# Minibinder variants against a bacterial four helix bundle protein

The target was a four helix bundle protein from bacteria.

Target sequence: MGWDEVKGYRDLVVWQRAMDLVPAVYAVARALPKEETYALGDQLRRAVVSIPANIAEGQARQHRKEFLQYLAIAKGSLAELTTLLLVVERIGYMSAETLAPARIALSRVASPLHGLITTLRHRTPEPQNPKTQKTQKTHKNLE

Starting binder sequence: MKTIKEVVGDIAGLEPVLEMFQSGEMPADDAEAFIKDYAKLNKDDEEVQKRAKAALKYLEESQ

The predicted pose of the binder on its target:
């Protein structure tokens, strides 16, 4: 039983997919012209890292309202990343074919993330205080 | 095959994802990801656990 089993967000599929998106976007950033390393490349890297980081931060706070706020930040970073990939294509650095793996990985995060945000915004199946759902360990195996 | 209402019962949070799957708006594995995460976020709710399991089976049988 490793460290990742005591952190509840690591069990979330949306977080796992967000982590898989990171290397896909880093590959795009690495393939840009050298002058973009600290311009578009830096923006791509920051946007993509923000996504799993905010999912993890929201889950770690163990409050549904705060979780929704952090998921909304992650959704904003997805929109930024979508736009940055469009910029890369529009100015001619890469074709749609070359960008397809990153865009597929992005959509695989965006879809379930949207579902979670929608559900948490409109209906809360557990309106009570998260007292009975303690830290990450309580989510999995804390008593 | 059961209807979506029969699968999710009173767990309204699961209904939209199955509707989007059935309409073709959401691929099965994206719906699966949401259902699994929804269940993990509601682990102390026995009815959610039951209905999430039913929803996952519905996805598997509908492919």
């Amino acid at each position: 039983m490793g460290w990742d089993e005591v952190k509840g967000y690591r069990d979330l599929v949306v977080w796992q997919r967000a982590m898989d998106l990171v290397p896909a976007v880093y590959a795009v950033a690495r393939a840009l012209p050298k002058e973009e390393t600290y311009a578009l490349g830096d923006q791509l890297r920051r946007a993509v890292v923000s996504i799993p980081a905010n999912i993890a931060e929201g889950q770690a706070r163990q409050h549904r309202k705060e979780f929704l706020q952090y998921l909304a930040i992650a959704k904003g970073s997805l929109a930024e990343l979508t736009t940055l990939l469009l910029v890369v294509e529009r100015i001619g650095y890469m074709s749609a074919e070359t960008l397809a793996p990153a865009r597929i990985a992005l959509s695989r995060v965006a879809s379930p993330l949207h579902g979670l945000i929608t559900t948490l915004r409109h209906r809360t199946p557990e309106p009570q205080n998260p007292k009975t759902q303690k830290t990450q360990k309580t989510h999995k195996n804390l008593e | 095959m059961k209807t979506i209402k029969e699968v999710v019962g009173d767990i309204a949070g699961l209904e939209p994802v199955l509707e989007m799957f059935q309409s073709g708006e959401m691929p099965a594995d994206d719906a699966e990801a949401f259902i699994k995460d929804y269940a993990k976020l509601n682990k102390d709710d026995e009815e959610v656990q039951k209905r999430a399991k039913a929803a996952l089976k519905y996805l598997e049988e509908s492919q």

All structures and binding outcomes here were predicted by computer, and none was measured.

## The end of helix 3 and the adjoining loop

Predicted binding after Lys43His was about the same as for the starting design, which remained the template. Neither lysine nor histidine at this binder loop position kept a steady contact with the target, although the modelled pose shifted.

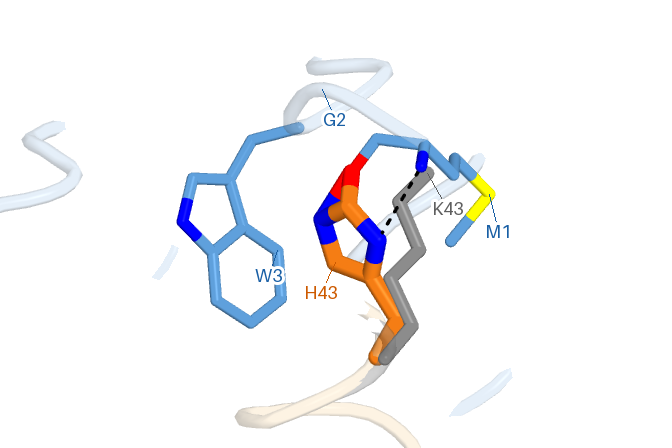
Lys43His near target Met1, Gly2 and Trp3, with the old binder laid onto the new pose, the old side chain gray, the new one orange and target residues blue. The close-ups each come from a single predicted structure, whose polar contacts are dashed; the description keeps to bonds found in a majority of the models.

Under Leu41Asp + Asn42Ser, the interface was predicted to become weaker. On binder helix 3, Leu41 had rested against target Leu12 and Phe67, while Asn42 only grazed target Arg64. The variant could not be placed reliably. A carboxylate facing a hydrophobic patch was a plausible cause, though the mutations were not tested separately.

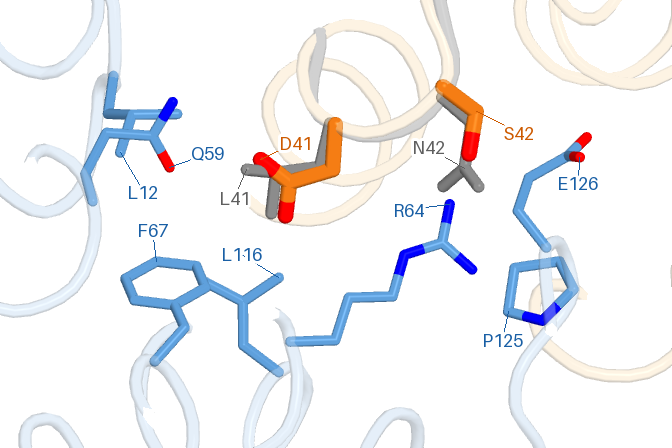
Leu41Asp + Asn42Ser laid onto the earlier pose, with target Leu12, Arg64 and Phe67.

## Along the face of helix 3

Introduced into the template, Asp30Trp + Lys40Asn produced a large loss in predicted binding. Binder Asp30 had formed a salt bridge with target Arg17, hydrogen-bonded to Ser111 and touched Pro112, while binder Lys40 had bonded to the backbone of target Asp11. No dependable pose emerged. Bulky, uncharged tryptophan cannot make that salt bridge, and asparagine has less reach than lysine, so either mutation may have contributed.

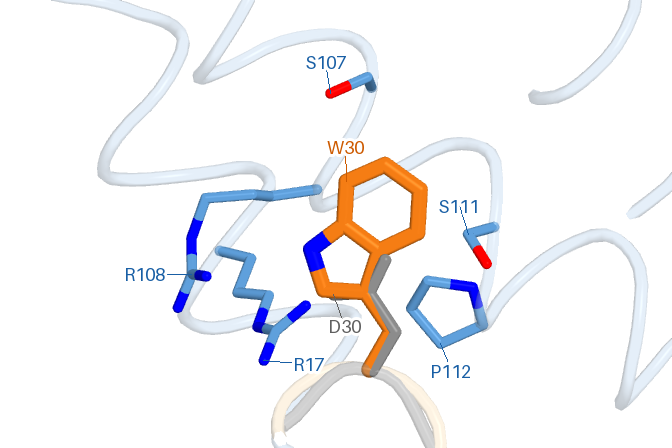
Asp30Trp laid onto the earlier pose, with target Arg17, Ser111 and Pro112.

Asp29Arg + Asp45Gly was flagged in the prediction as probably looser than the template. Binder Asp29 had made a backbone hydrogen bond to target Arg17 and a salt bridge with target Arg108, whereas Asp45, in a binder loop, had no lasting contact. The variant's placement was uncertain. Repulsion from the target's arginines seemed likely, though glycine could also have loosened the loop.

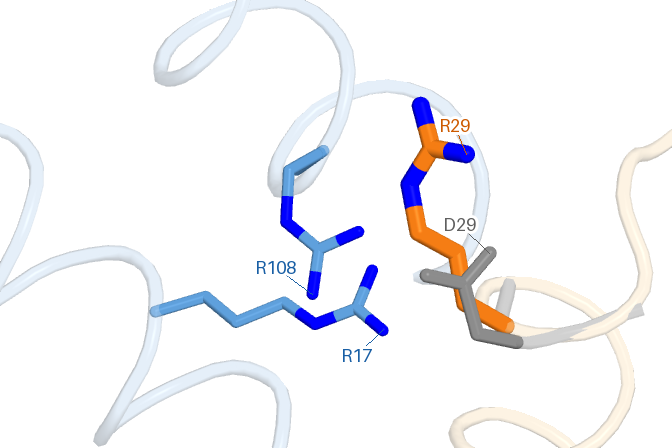
Asp29Arg laid onto the earlier pose, with target Arg17 and Arg108.

The Ala33Val variant's computed affinity appeared lower than the template's. The methyl group of binder Ala33 had nestled against target Val13 and Pro112. Valine gave no trustworthy pose, perhaps because its branched side chain needed more room than this spot offered, or because it suits a helix less well.

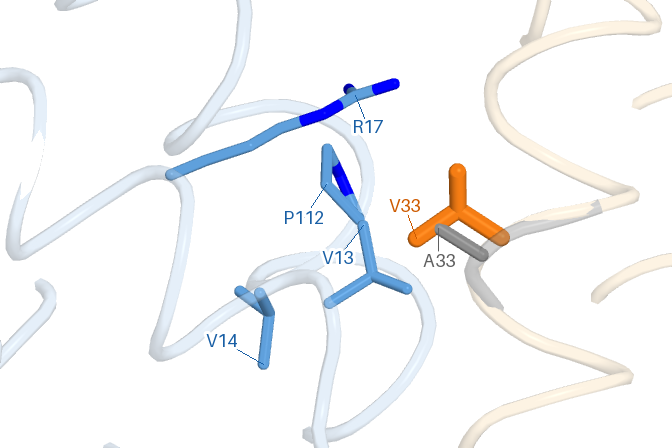
Ala33Val with target Val13, Val14, Arg17 and Pro112.

Predicted binding after Asp37Asn + Asp45Leu was far weaker. Binder Asp37 had lain against target Leu12, Val13 and Leu116 and hydrogen-bonded to the backbone of Val13 and Val14, while binder Asp45 had no regular partner. The variant found no convincing placement. Backbone NH groups at the start of a helix suit a negative charge, which may explain why a neutral amide of similar size served poorly, although the loop mutation could have contributed.

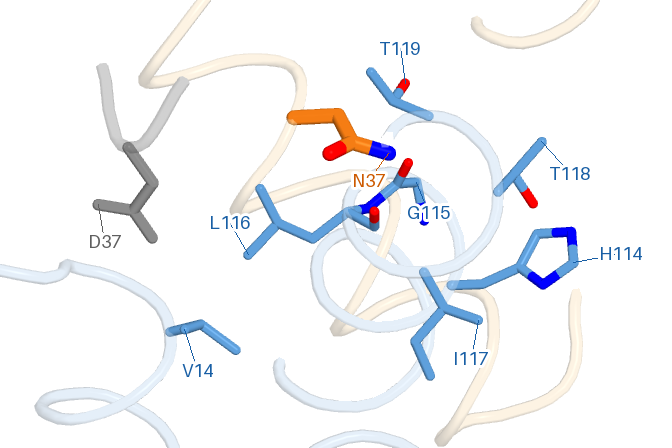
Asp37Asn laid onto the earlier pose, with target Val14, Gly115, Leu116 and Thr119.

Under Ala33Leu + Tyr38Trp, the modelled interface became much weaker. Binder Ala33 had fitted against target Val13 and Pro112, and binder Tyr38 against target Thr119. The new contacts could not be established. Both mutations added bulk to the contact face of helix 3, and crowding may have held it away from the target.

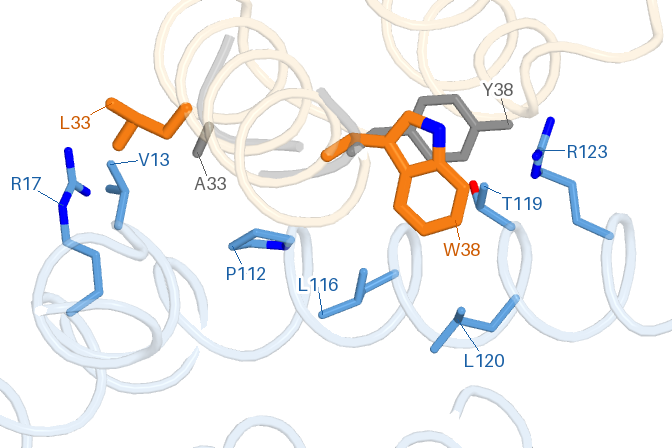
Ala33Leu + Tyr38Trp with target Val13, Pro112, Thr119 and Leu120.

Ala33Ser, introduced alone, produced a loss in predicted binding. Serine is only a little larger than alanine, yet the pose was again unreliable. Its hydroxyl may have been poorly accommodated beside nonpolar target Val13 and Pro112. Together with the valine and leucine variants, this suggested that binder position 33 needed to be both small and nonpolar.

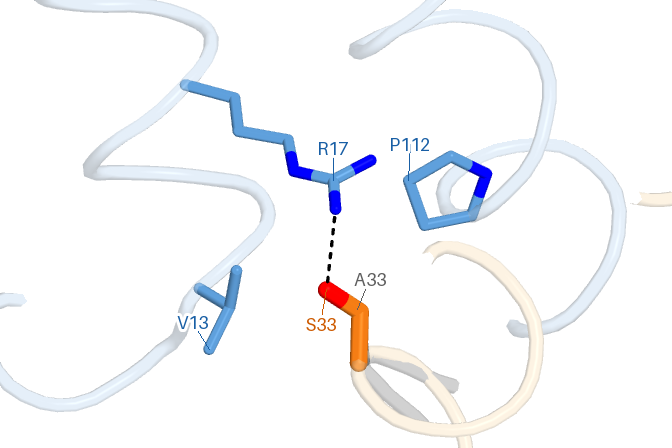
Ala33Ser with target Val13, Arg17 and Pro112.

## Opposite target Asp11 to Val14 and Pro127

Lys40Leu + Asp45Tyr was predicted to be probably tighter than the starting design, and it became the template. Binder Lys40 had touched target Asp11 and hydrogen-bonded to its backbone. Leucine gave up that bond but lay against both Asp11 and Leu12, adding a hydrophobic contact. In the shifted pose, binder Tyr45 also reached target Pro127.

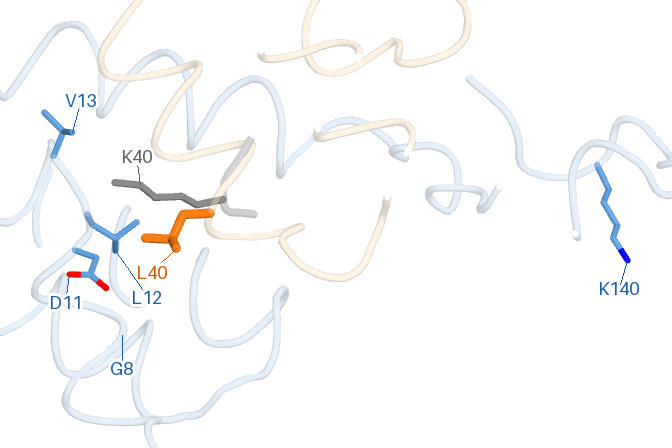
Lys40Leu with target Asp11, Leu12 and Val13.

The Tyr45Asp variant's computed affinity seemed about the same as the template's, so Tyr45 stayed. Restoring aspartate removed the contact with target Pro127 and moved the pose, at no evident cost. Because this variant differed from the start only by Lys40Leu, it pointed to binder Leu40 as the main source of the preceding gain.

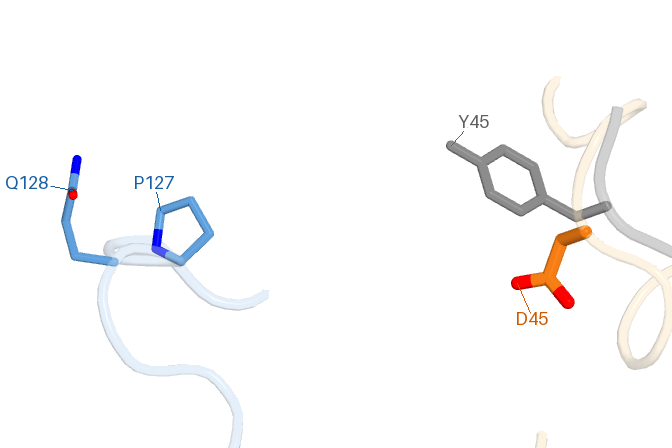
Tyr45Asp with target Pro127 and Gln128.

Binding after Asp37Glu + Leu40Lys was predicted to be far weaker. In the template, binder Asp37 had bonded to the backbone of target Val13 and Val14, and binder Leu40 had met target Asp11 and Leu12. The variant had no well-defined pose. Glutamate kept the charge, but its extra methylene may have misplaced the carboxylate, and giving up Leu40 probably added to the loss.

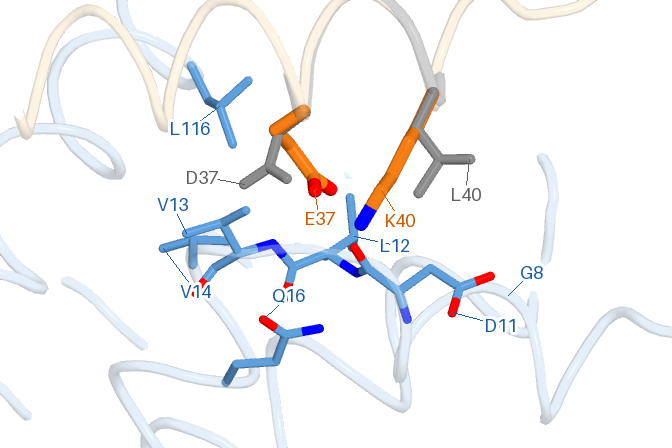
Asp37Glu + Leu40Lys laid onto the earlier pose, with target Asp11, Leu12, Val13 and Val14.

With Asp37Trp + Asn42Glu, the interface was expected to weaken greatly. Binder Asn42 had by now formed a hydrogen bond with target Arg64. Glutamate might in principle pair with that arginine, but the pose was too uncertain to tell. Tryptophan at binder position 37 could not accept aspartate's hydrogen bonds and was probably too large beside target Leu12, Val13 and Leu116.

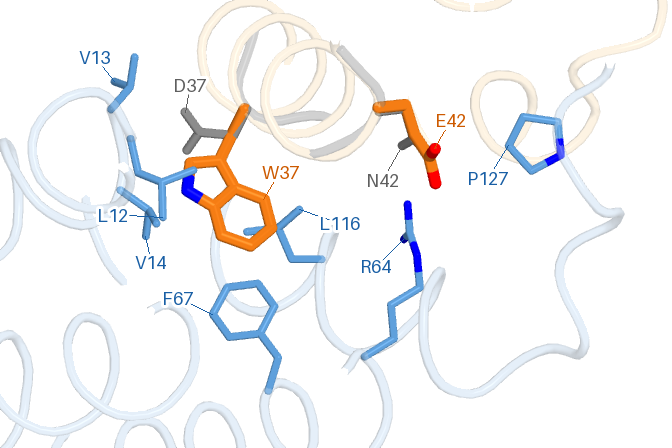
Asp37Trp + Asn42Glu laid onto the earlier pose, with target Leu12, Val13, Arg64 and Leu116.

Placed in the template, Asp37Gln + Leu40Ile produced a large drop in computed binding. No reliable complex was obtained. Glutamine changed both the length and the charge of the group facing the backbone of target Val13 and Val14. Isoleucine stayed hydrophobic but offered target Asp11 and Leu12 a different shape, so the loss could not be assigned to either mutation alone.

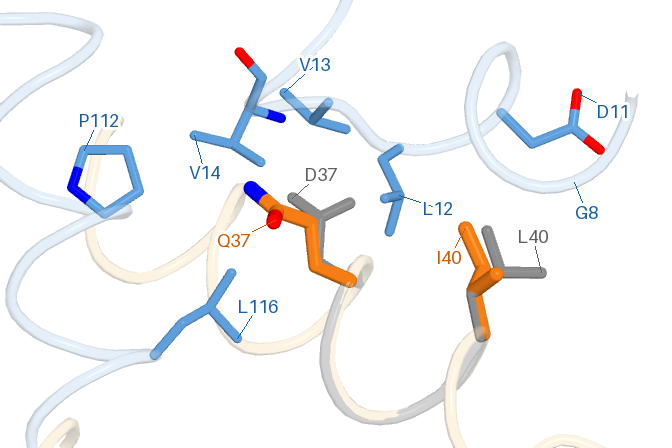
Asp37Gln + Leu40Ile laid onto the earlier pose, with target Asp11, Leu12, Val13 and Val14.

## The binder loops and helix 3

Asp10Asn + Met26Lys was flagged as probably tighter in the prediction and became the template. Both positions lay in binder loops. Asp10 had brushed target Lys137, while Asn10 kept no steady contact. Met26 had skimmed target Ser111, while Lys26 sat near the like charge of target Arg108. These contacts did not explain the gain. The pose shifted, however, bringing binder Pro16 against target Gly115 and Thr118 and binder Phe34 back against target Pro112, which may have helped.

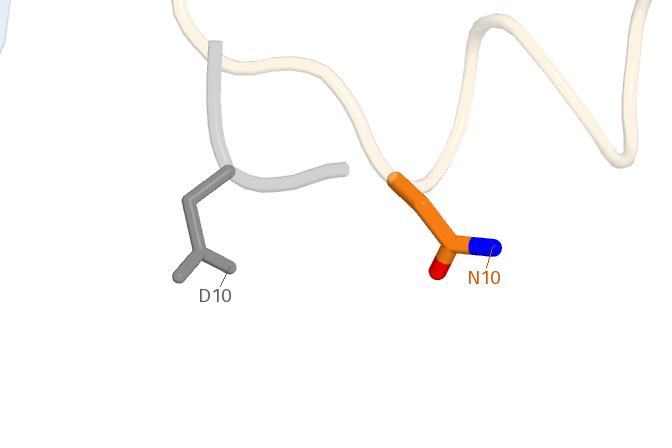
Asp10Asn with the old binder laid onto the new pose and no target residue close enough to draw.

The Asp37Ala + Lys43Asp variant's predicted affinity appeared far lower than the template's. Binder Lys43 had no persistent contact, whereas alanine removed the carboxylate that had bonded to the backbone of target Val13 and Val14. The variant could not be positioned with confidence. Every replacement of Asp37 had accompanied a large loss, which implicated this residue even though each came with another mutation.

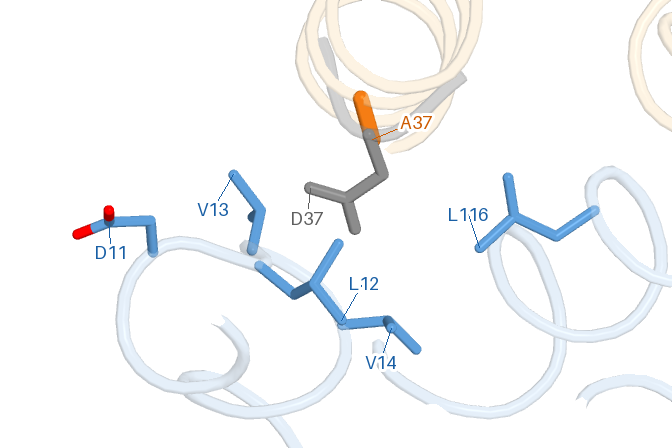
Asp37Ala laid onto the earlier pose, with target Leu12, Val13, Val14 and Leu116.

Modelled binding after Asp29Glu + Leu40Lys was much weaker. Binder Glu29 kept the backbone hydrogen bond to target Arg17. Binder Lys40 regained its bond to the backbone of target Asp11 but lacked leucine's contact with target Leu12. The pose shifted, and binder Lys26 no longer lay near target Arg108. Losing the hydrophobic contact fitted the earlier results at position 40, though the longer acid at 29 may have shared responsibility.

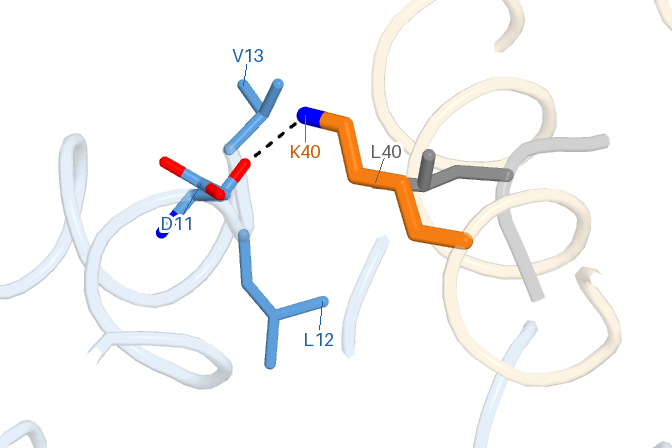
Leu40Lys with target Asp11, Leu12 and Val13.

Under Asn10Asp, the predicted interface became weaker, so Asn10 was kept. Neither residue at this binder loop position held a steady contact with the target, leaving the cause unexplained. The reversion did suggest that Asp10Asn had contributed to the gain seen when it arrived with Met26Lys.

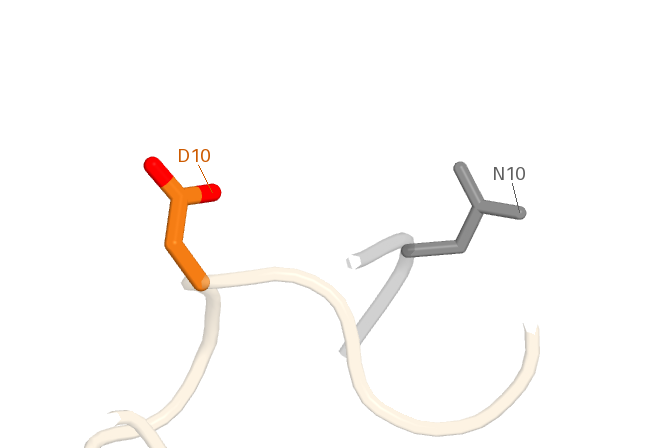
Asn10Asp with the old binder laid onto the new pose and no target residue near enough to show.

Introduced into the template, Phe34Val produced a gain in predicted binding and was carried forward. On binder helix 3, Phe34 had spanned target Pro112, Gly115, Leu116 and Thr119, whereas valine touched only Pro112 and Gly115. As the pose shifted, binder Met20 met target Thr118, and binder Lys26 left target Arg108 and hydrogen-bonded to the backbone and side chain of target Ser111. Binder Gly13 lost its backbone bond to target Thr119, and binder Pro16 lost contact with target Gly115. The smaller side chain may have let the binder settle more favorably overall.

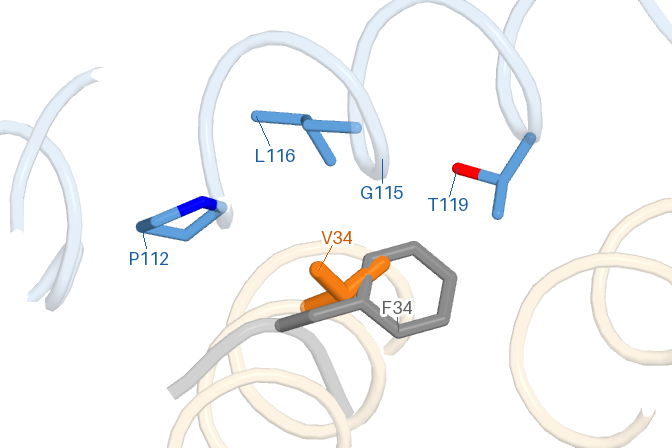
Phe34Val with target Pro112, Gly115, Leu116 and Thr119.

## The whole interface

The best design carried Asp10Asn + Met26Lys + Phe34Val + Lys40Leu + Asp45Tyr, and its predicted binding was far better than that of the start.

Final binder sequence: MKTIKEVVGNIAGLEPVLEMFQSGEKPADDAEAVIKDYALLNKDYEEVQKRAKAALKYLEESQ

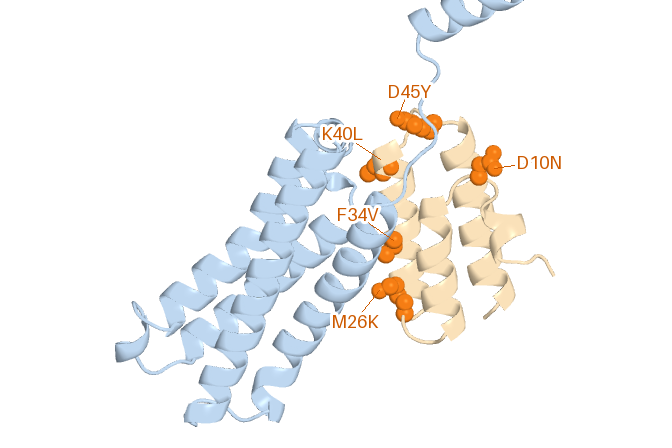
The final complex, with the target pale blue, the binder pale orange and side chains that differ from the start shown as orange spheres.

The predictions favored an interface carried by binder helix 3. They most consistently supported aspartate at position 37, bonded to the backbone of target Val13 and Val14. Binder Asp29 and Asp30 supplied acids for target Arg108 and Arg17, respectively, although none of these aspartates was mutated alone. Position 33 favored alanine against target Val13, and position 34 favored valine over phenylalanine against target Pro112 and Gly115. Leucines suited positions 40 and 41, both meeting target Leu12, with Leu41 also reaching target Phe67, Leu116 and Leu120. Binder Tyr38 covered target Thr119 and Leu120.

Around this core, Pro16, Val17 and Met20 of binder helix 2 lay along target Thr118, Thr119 and His122, and binder Lys26 bonded to target Ser111. Asparagine was preferred to aspartate at binder position 10, while the single mutations at 43 and 45 made little difference.

The predictions argued against replacing binder Asp37, even with a close relative, and against a larger or polar residue at 33. On the evidence of paired mutations, they also disfavored arginine or glutamate at 29, tryptophan at 30, and charged side chains in place of the leucines at 40 and 41.